The site on the 4-fold beta flower domain-containing protein from Methylobacterium posed a problem of mixed chemistry. Its strands and loops placed hydrophobic side chains among acidic and basic ones, so a helical binder had to cover nonpolar surface while accommodating charges of both signs.

Target sequence: MIELFDREGREAAFCRDGHSVYLWDGTPAAYIDGDAVYAYSGRLIGWTRDGWISDEAGGRLLFEFDAVGGPEKPRRQTKTTAGPRGTKPAKGTPEPVSPRPAPSRAWSDRSFAELV

Starting minibinder, 78 residues: SLKERFEAFLRRFFRENGLPLSDEFIERAAESLDLAENDEEARFFFEHLERAIKRLVGAEKMNKSAEEFKRLYERFLQ

Backbone model:
């Protein structure tokens, strides 16, 4: 299981298979296709890079423990148990891929949960 | 337990290969492996773990130890 933390160091999401992202409570949230991250509606959320999930502007949303090249990572909070995985919805028509932004060292002004 | 055996295995691997040791990384990695519900999830996690170690210690050091790491994984699935 890959753990994904937010800017406050909270366990925000997880991934068990490399392409299905769930919120920590187990709600299906997003899927990864190559480096691109999509909401199930098909809307492009952003990209994966070097242990980060970033938004379309390159602002950082979530990080893995070993993430590099982003803002200063906060201390991770006390580990908790992830919720049971819900049933994934059908994938909507994916948006056209926009150009990948330059890497940012800033956090997104949005949360991951707002964008899914 | 599988978690405890895997923690011991990772600590030995880091020590014997001269890799920098992070207790938090090893403990979270072992717990994450213990949560795998089938071989496909375990295999994915192990492949991802190799990449994570490369990020932490550098590809040169990890590449020297890559075959040993794969042998550990295969032995662990038995």
């Amino acid at each position: 299981m890959i753990e994904l933390f937010d800017r406050e160091g909270r366990e925000a999401a997880f991934c068990r298979d490399g392409h299905s992202v769930y919120l920590w409570d187990g709600t299906p949230a997003a899927y990864i296709d190559g480096d691109a991250v999509y909401a199930y509606s098909g809307r492009l959320i952003g990209w994966t890079r070097d242990g980060w999930i970033s938004d379309e502007a390159g602002g950082r949303l979530l990080f893995e423990f070993d993430a590099v090249g982003g803002p200063e990572k906060p201390r991770r909070q006390t580990k908790t148990t992830a919720g049971p995985r819900g049933t994934k919805p059908a994938k909507g028509t994916p948006e056209p891929v926009s150009p990948r932004p330059a890497p940012s060292r800033a956090w997104s002004d949005r949360s991951f949960a707002e964008l899914v | 337990s599988l978690k405890e055996r895997f923690e011991a295995f990772l600590r030995r691997f880091f020590r014997e290969n001269g890799l920098p040791l992070s207790d938090e990384f090893i403990e979270r990695a072992a717990e994450s492996l213990d949560l795998a519900e089938n071989d496909e999830e375990a295999r994915f996690f192990f492949e991802h773990l190799e990449r994570a170690i490369k990020r932490l210690v550098g590809a040169e050091k990890m590449n020297k130890s890559a075959e040993e790491f794969k042998r550990l994984y295969e032995r662990f699935l038995q």

Every structure and every effect on binding described here was computed rather than measured. Each variant was built on, and compared with, the best design up to that point, called the incumbent. Substitutions always refer to the binder.

## Variant 1: E37R+R55E

E37R+R55E underperformed the starting design in silico. Binder loop residue E37 had formed a salt bridge with target R85, and R55 in helix 3 had paired with target E64 and D66. Reversing the charges removed these bridges and placed arginine beside target R85 and glutamate against target D66. Repulsion was a likely cause, although the share of each substitution was not resolved.

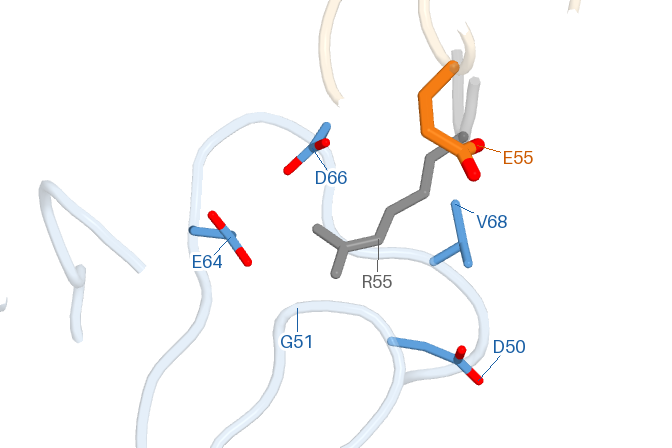
R55E beside target D50, E64 and D66, with the old side chain in gray, the new one in orange and target residues in blue. Each close-up shows one of several predicted models, with close polar atoms joined by dashes; the text follows the consensus of the predictions, so the two can differ.

## Variant 2: F25V+R28V+R55V

Predicted binding was reduced by F25V+R28V+R55V, and the variant could not be placed reliably on the target. In the incumbent, binder F25 had rested on target F65, binder R28 had paired with target E3 and E11, and binder R55 with target E64 and D66. Valine is short, uncharged and a poor helix former, so lost contacts and weakened helices were both plausible explanations.

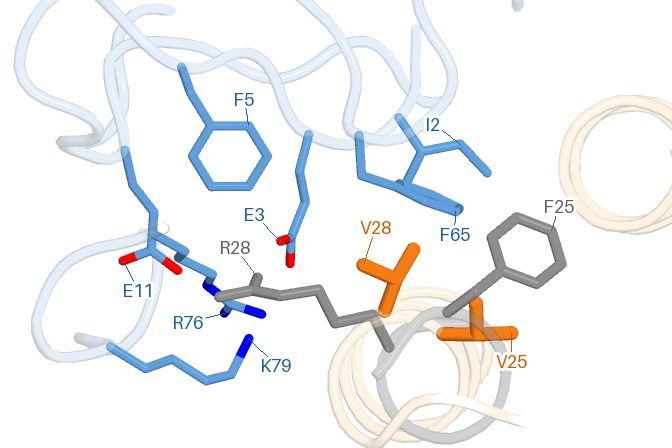
R28V and F25V with target E3, F5, E11, F65 and R76.

## Variant 3: F25P+H48Q

F25P+H48Q was predicted to destabilize the complex. Proline gave up the packing on target F65 and may have distorted helix 2, since the backbone hydrogen bond between binder S32 and target M1 also disappeared. In helix 3, Q48 still lay against target I2, but hydrogen-bonded to the backbone of target M1, whereas histidine had bonded to target E64.

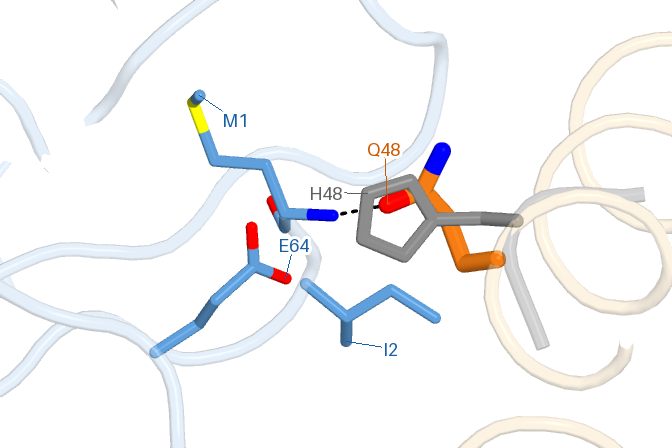
H48Q with target M1, I2 and E64.

## Variant 4: L35Q+F44R

L35Q+F44R greatly reduced predicted binding, leaving no dependable model of the complex. Binder L35 had packed against target M1, while F44 in helix 3 had covered target I2, R16, D17 and G18. Both substitutions made nonpolar contacts polar, and arginine would also have brought positive charge near target R16, which probably suited this patch poorly.

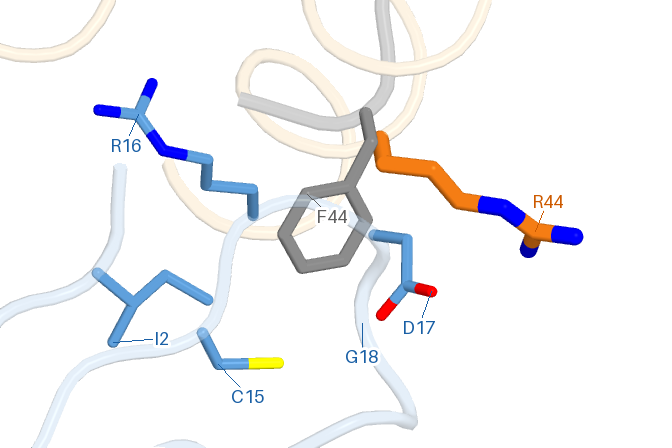
F44R with target I2, R16, D17 and G18.

## Variant 5: F25I+L56A

With F25I+L56A, the binder underperformed in silico. Isoleucine still contacted target F65, but alanine no longer reached target D66. Helix 2 also lost the packing of E31 on target K79 and the backbone-to-backbone bond from S32 to target M1. Smaller side chains may have altered how the helices sat, though neither substitution was tested alone.

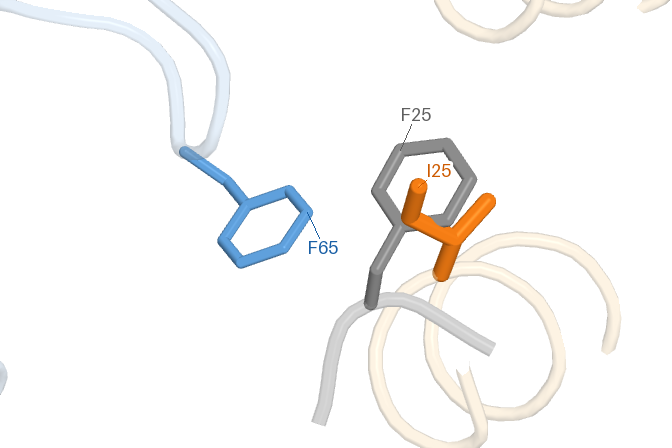
F25I with target F65.

## Variant 6: E31F

E31F left predicted binding essentially unchanged and was not retained. Phenylalanine lay against target K79 as glutamate had. Either side chain can pack along the aliphatic part of a lysine, and the result suggested that negative charge at this helix 2 position was dispensable.

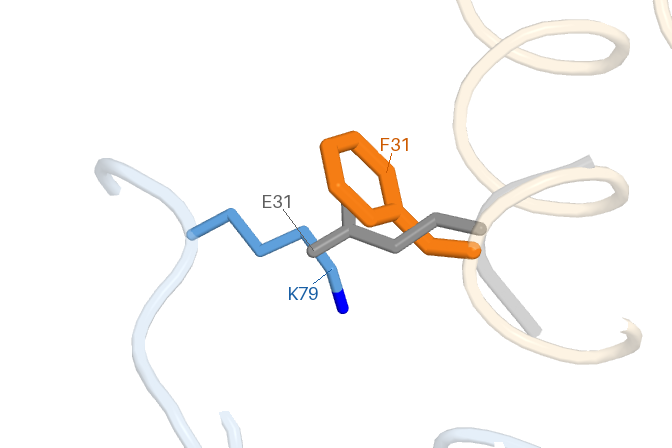
E31F with target K79.

## Variant 7: E31Q+F44Y+R55E

The combination E31Q+F44Y+R55E was predicted to destabilize the complex, and its binding geometry was uncertain. Since position 31 had tolerated loss of charge, the other substitutions were likelier causes. R55E again put an acid where arginine had paired with target E64 and D66, and F44Y added a hydroxyl to the ring that had covered target I2 and R16.

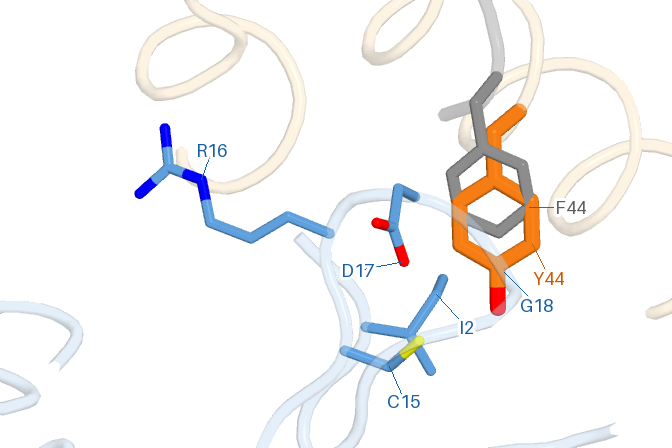
F44Y with target I2, R16, D17 and G18.

## Variant 8: R28Y

R28Y outperformed the starting design in silico and became the incumbent. Arginine at this helix 2 position had formed salt bridges with target E3 and E11, but sat close to the target's positively charged R76 and K79. Tyrosine kept the contact with target F5 and added packing on target F65 and R76. Aromatic packing and relief of repulsion apparently outweighed the lost bridges. Elsewhere, binder D34 gained a salt bridge with target R16, while binder S32 lost its hydrogen bonding to target M1.

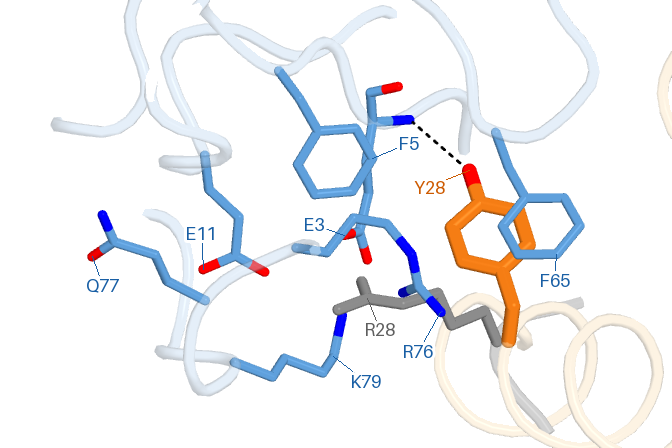
R28Y with target E3, F5, E11, F65, R76 and K79.

## Variant 9: E41F

Predicted binding fell sharply with E41F alone. Glutamate in helix 3 had packed against target R16 and formed a salt bridge with target R85, and phenylalanine preserved only the packing. The bridge from binder E37 to target R16 was also lost, as was the contact of binder Y28 with target F5. These arginines appeared to need an acidic partner, for which bulk was no substitute.

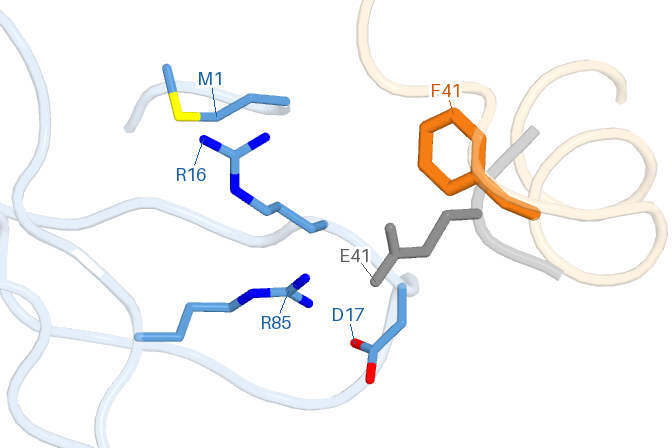
E41F with target R16, D17 and R85.

## Variant 10: Y28W+S32Q+E50M

Y28W+S32Q+E50M underperformed the incumbent in silico. Tryptophan retained the contact with target F65 but lost those with target F5 and R76. Binder Q32 restored the backbone hydrogen bond to target M1 and packed on target M1 and E3, while binder D34 lost its bridge to target R16. Binder position 50 had no consistent target contact before or after. The larger ring may have fitted poorly, but an indirect effect of E50M could not be excluded.

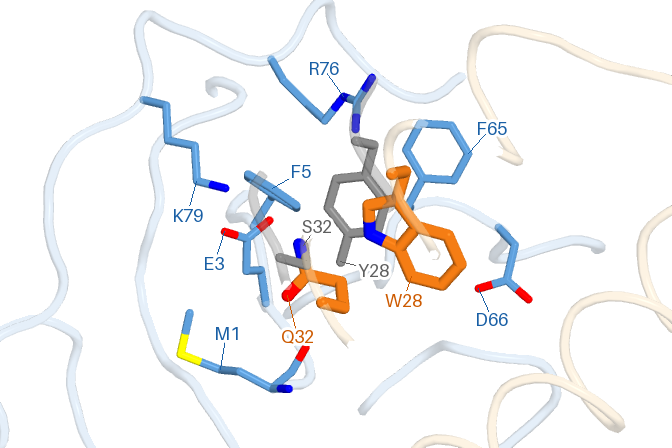
Y28W and S32Q with target M1, E3, F5, F65 and R76.

## Variant 11: Y28L+S32Q

Y28L+S32Q was predicted to stabilize the complex, and both substitutions were carried forward. Whereas serine had only grazed target M1 and E3, binder Q32 hydrogen-bonded to the backbone of both and packed against target I2, E3 and F65. Leucine kept the contacts with target F65 and R76, though not F5, and binder E31 replaced E24 as the salt-bridge partner of target R76. Glutamine's reach toward the target's first strand offered a plausible explanation, but S32Q had also been present in variant 10, so any benefit depended on the accompanying substitutions.

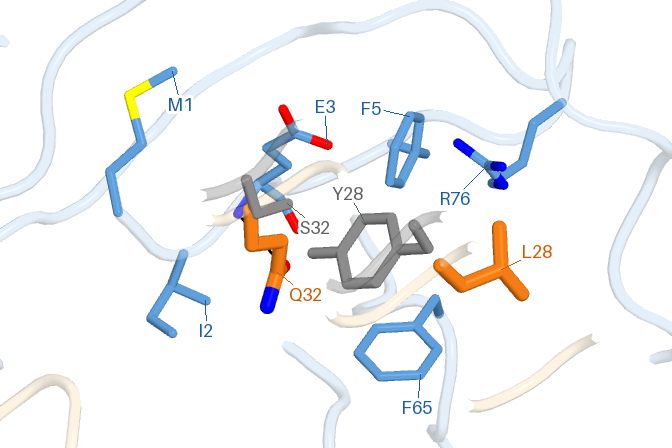
S32Q and Y28L with target M1, I2, E3, F65 and R76.

## Variant 12: E40T+R55N

E40T+R55N reduced predicted binding. Threonine removed a negative charge near target D17, ordinarily a favorable change. Asparagine, however, only brushed target D50, D66 and V68, against which arginine had packed, and the salt bridge to target D66 was lost. The result was consistent with a need for length and positive charge at binder position 55.

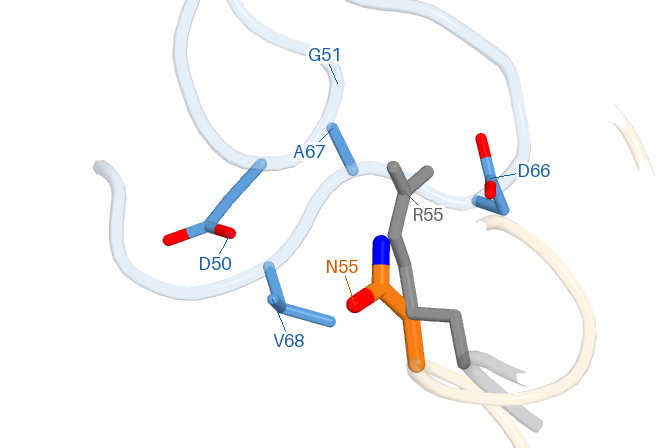
R55N with target D50, D66 and V68.

## Variant 13: L28Y+A29Q+F46G

L28Y+A29Q+F46G outperformed the incumbent in silico by a wide margin and replaced it. The restored tyrosine packed on target F65 and hydrogen-bonded to target E3, which also gained a hydrogen bond from binder Q32. Binder E24 recovered its contact with target F65 and took back the bridge to target R76 from binder E31. Binder Q29 made only marginal contact with target F65 and D66, and position 46 engaged the target as neither phenylalanine nor glycine. The pairing of Y28 with Q32 may have contributed, but no substitution was isolated, and the contacts did not fully explain so large a gain.

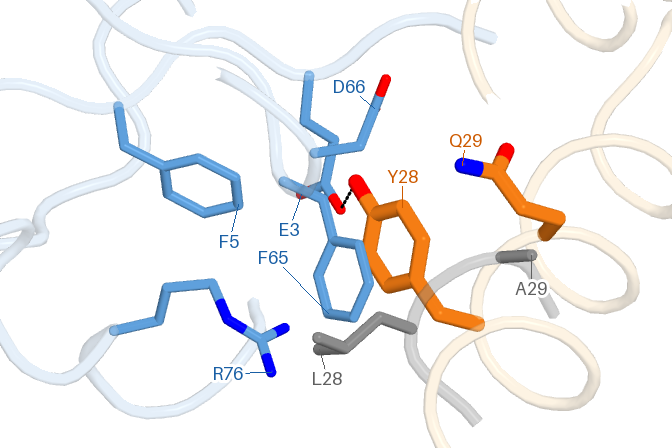
L28Y and A29Q with target E3, F65, D66 and R76.

## Variant 14: A52G

A52G was about neutral in silico, and the incumbent was kept. Alanine and glycine alike scarcely reached target D66, suggesting that the methyl group in helix 3 added little to the interface. New contacts from binder F45 to target I2 and from binder H48 to target E64 brought no net predicted benefit.

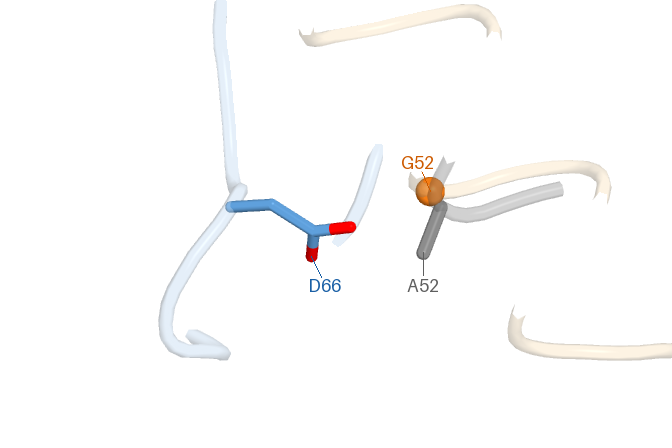
A52G with target D66.

## Variant 15: L35K

Predicted binding was effectively unchanged by L35K, which was not adopted. Lysine packed against target M1, presumably through its methylene chain, and the hydrogen bond from this residue's backbone to target R16 persisted. This tolerance pointed to F44R as the likelier liability in variant 4, although glutamine at position 35 was never tested alone.

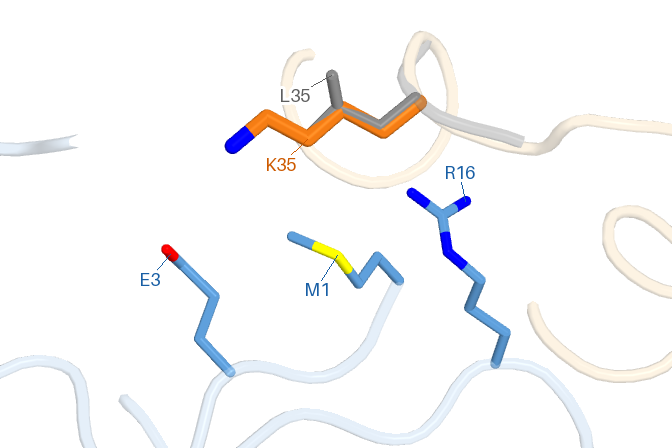
L35K with target M1, E3 and R16.

## Variant 16: E31Q+Q32N

E31Q+Q32N was predicted to destabilize the complex. Binder Q31 largely withdrew from target K79, while N32 kept hydrogen bonds to target M1 and E3 and added one to K79. Farther along the binder, L35 lost its packing on target M1, and E37 lost its packing and salt bridge with target R16. The shorter amide may have held its partners at the cost of shifting the end of helix 2, though its effect was not separated from that of E31Q.

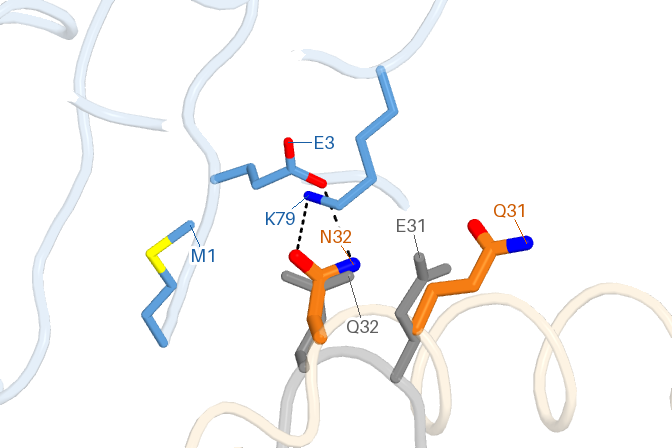
Q32N and E31Q with target M1, E3 and K79.

## Final design and target preferences

Variant 13 was the best design overall. It differed from the start by R28Y+A29Q+S32Q+F46G, had greatly improved predicted binding, and formed a confidently modelled interface.

Final sequence: SLKERFEAFLRRFFRENGLPLSDEFIEYQAEQLDLAENDEEARFFGEHLERAIKRLVGAEKMNKSAEEFKRLYERFLQ

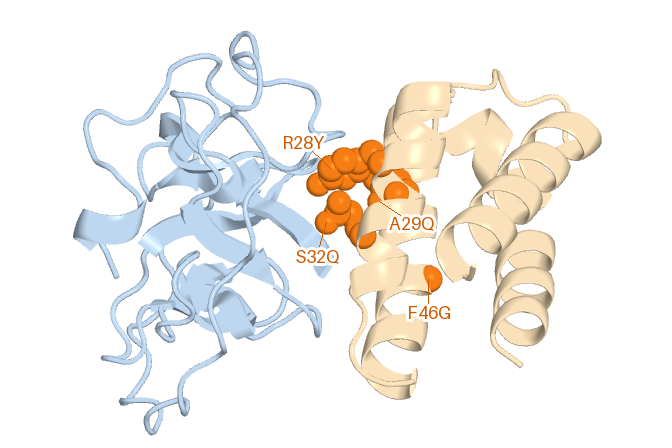
The final complex, with the target in pale blue, the binder in pale orange and side chains that differ from the start as orange spheres.

Along binder helix 2, the predictions favored aromatic residues at positions 25 and 28 against target F65, with E24 bridging to target R76. Tyrosine was preferred to arginine amid the mixed charges around position 28, and the best combination paired it with glutamine at 32, so that both hydrogen-bonded to target E3 while the binder backbone bonded to target M1. In the loop and helix 3, they favored acids at 37 and especially 41 facing target R16 and R85, phenylalanine at 44 over target I2 and the R16 to G18 loop, histidine at 48 against target I2, and arginine at 55 facing target E64 and D66. Of these preferences, only those at 28 and 41 rested on single substitutions. Binder positions 31, 35 and 52 each tolerated the one replacement tested alone.

The predictions argued most directly against replacing the acid at 41 with a hydrophobic ring. They also disfavored variants that reversed the charge at 37, removed the arginine at 55, placed proline or a beta-branched residue at 25, put valine or tryptophan at 28, shortened the amide at 32, or made position 44 more polar.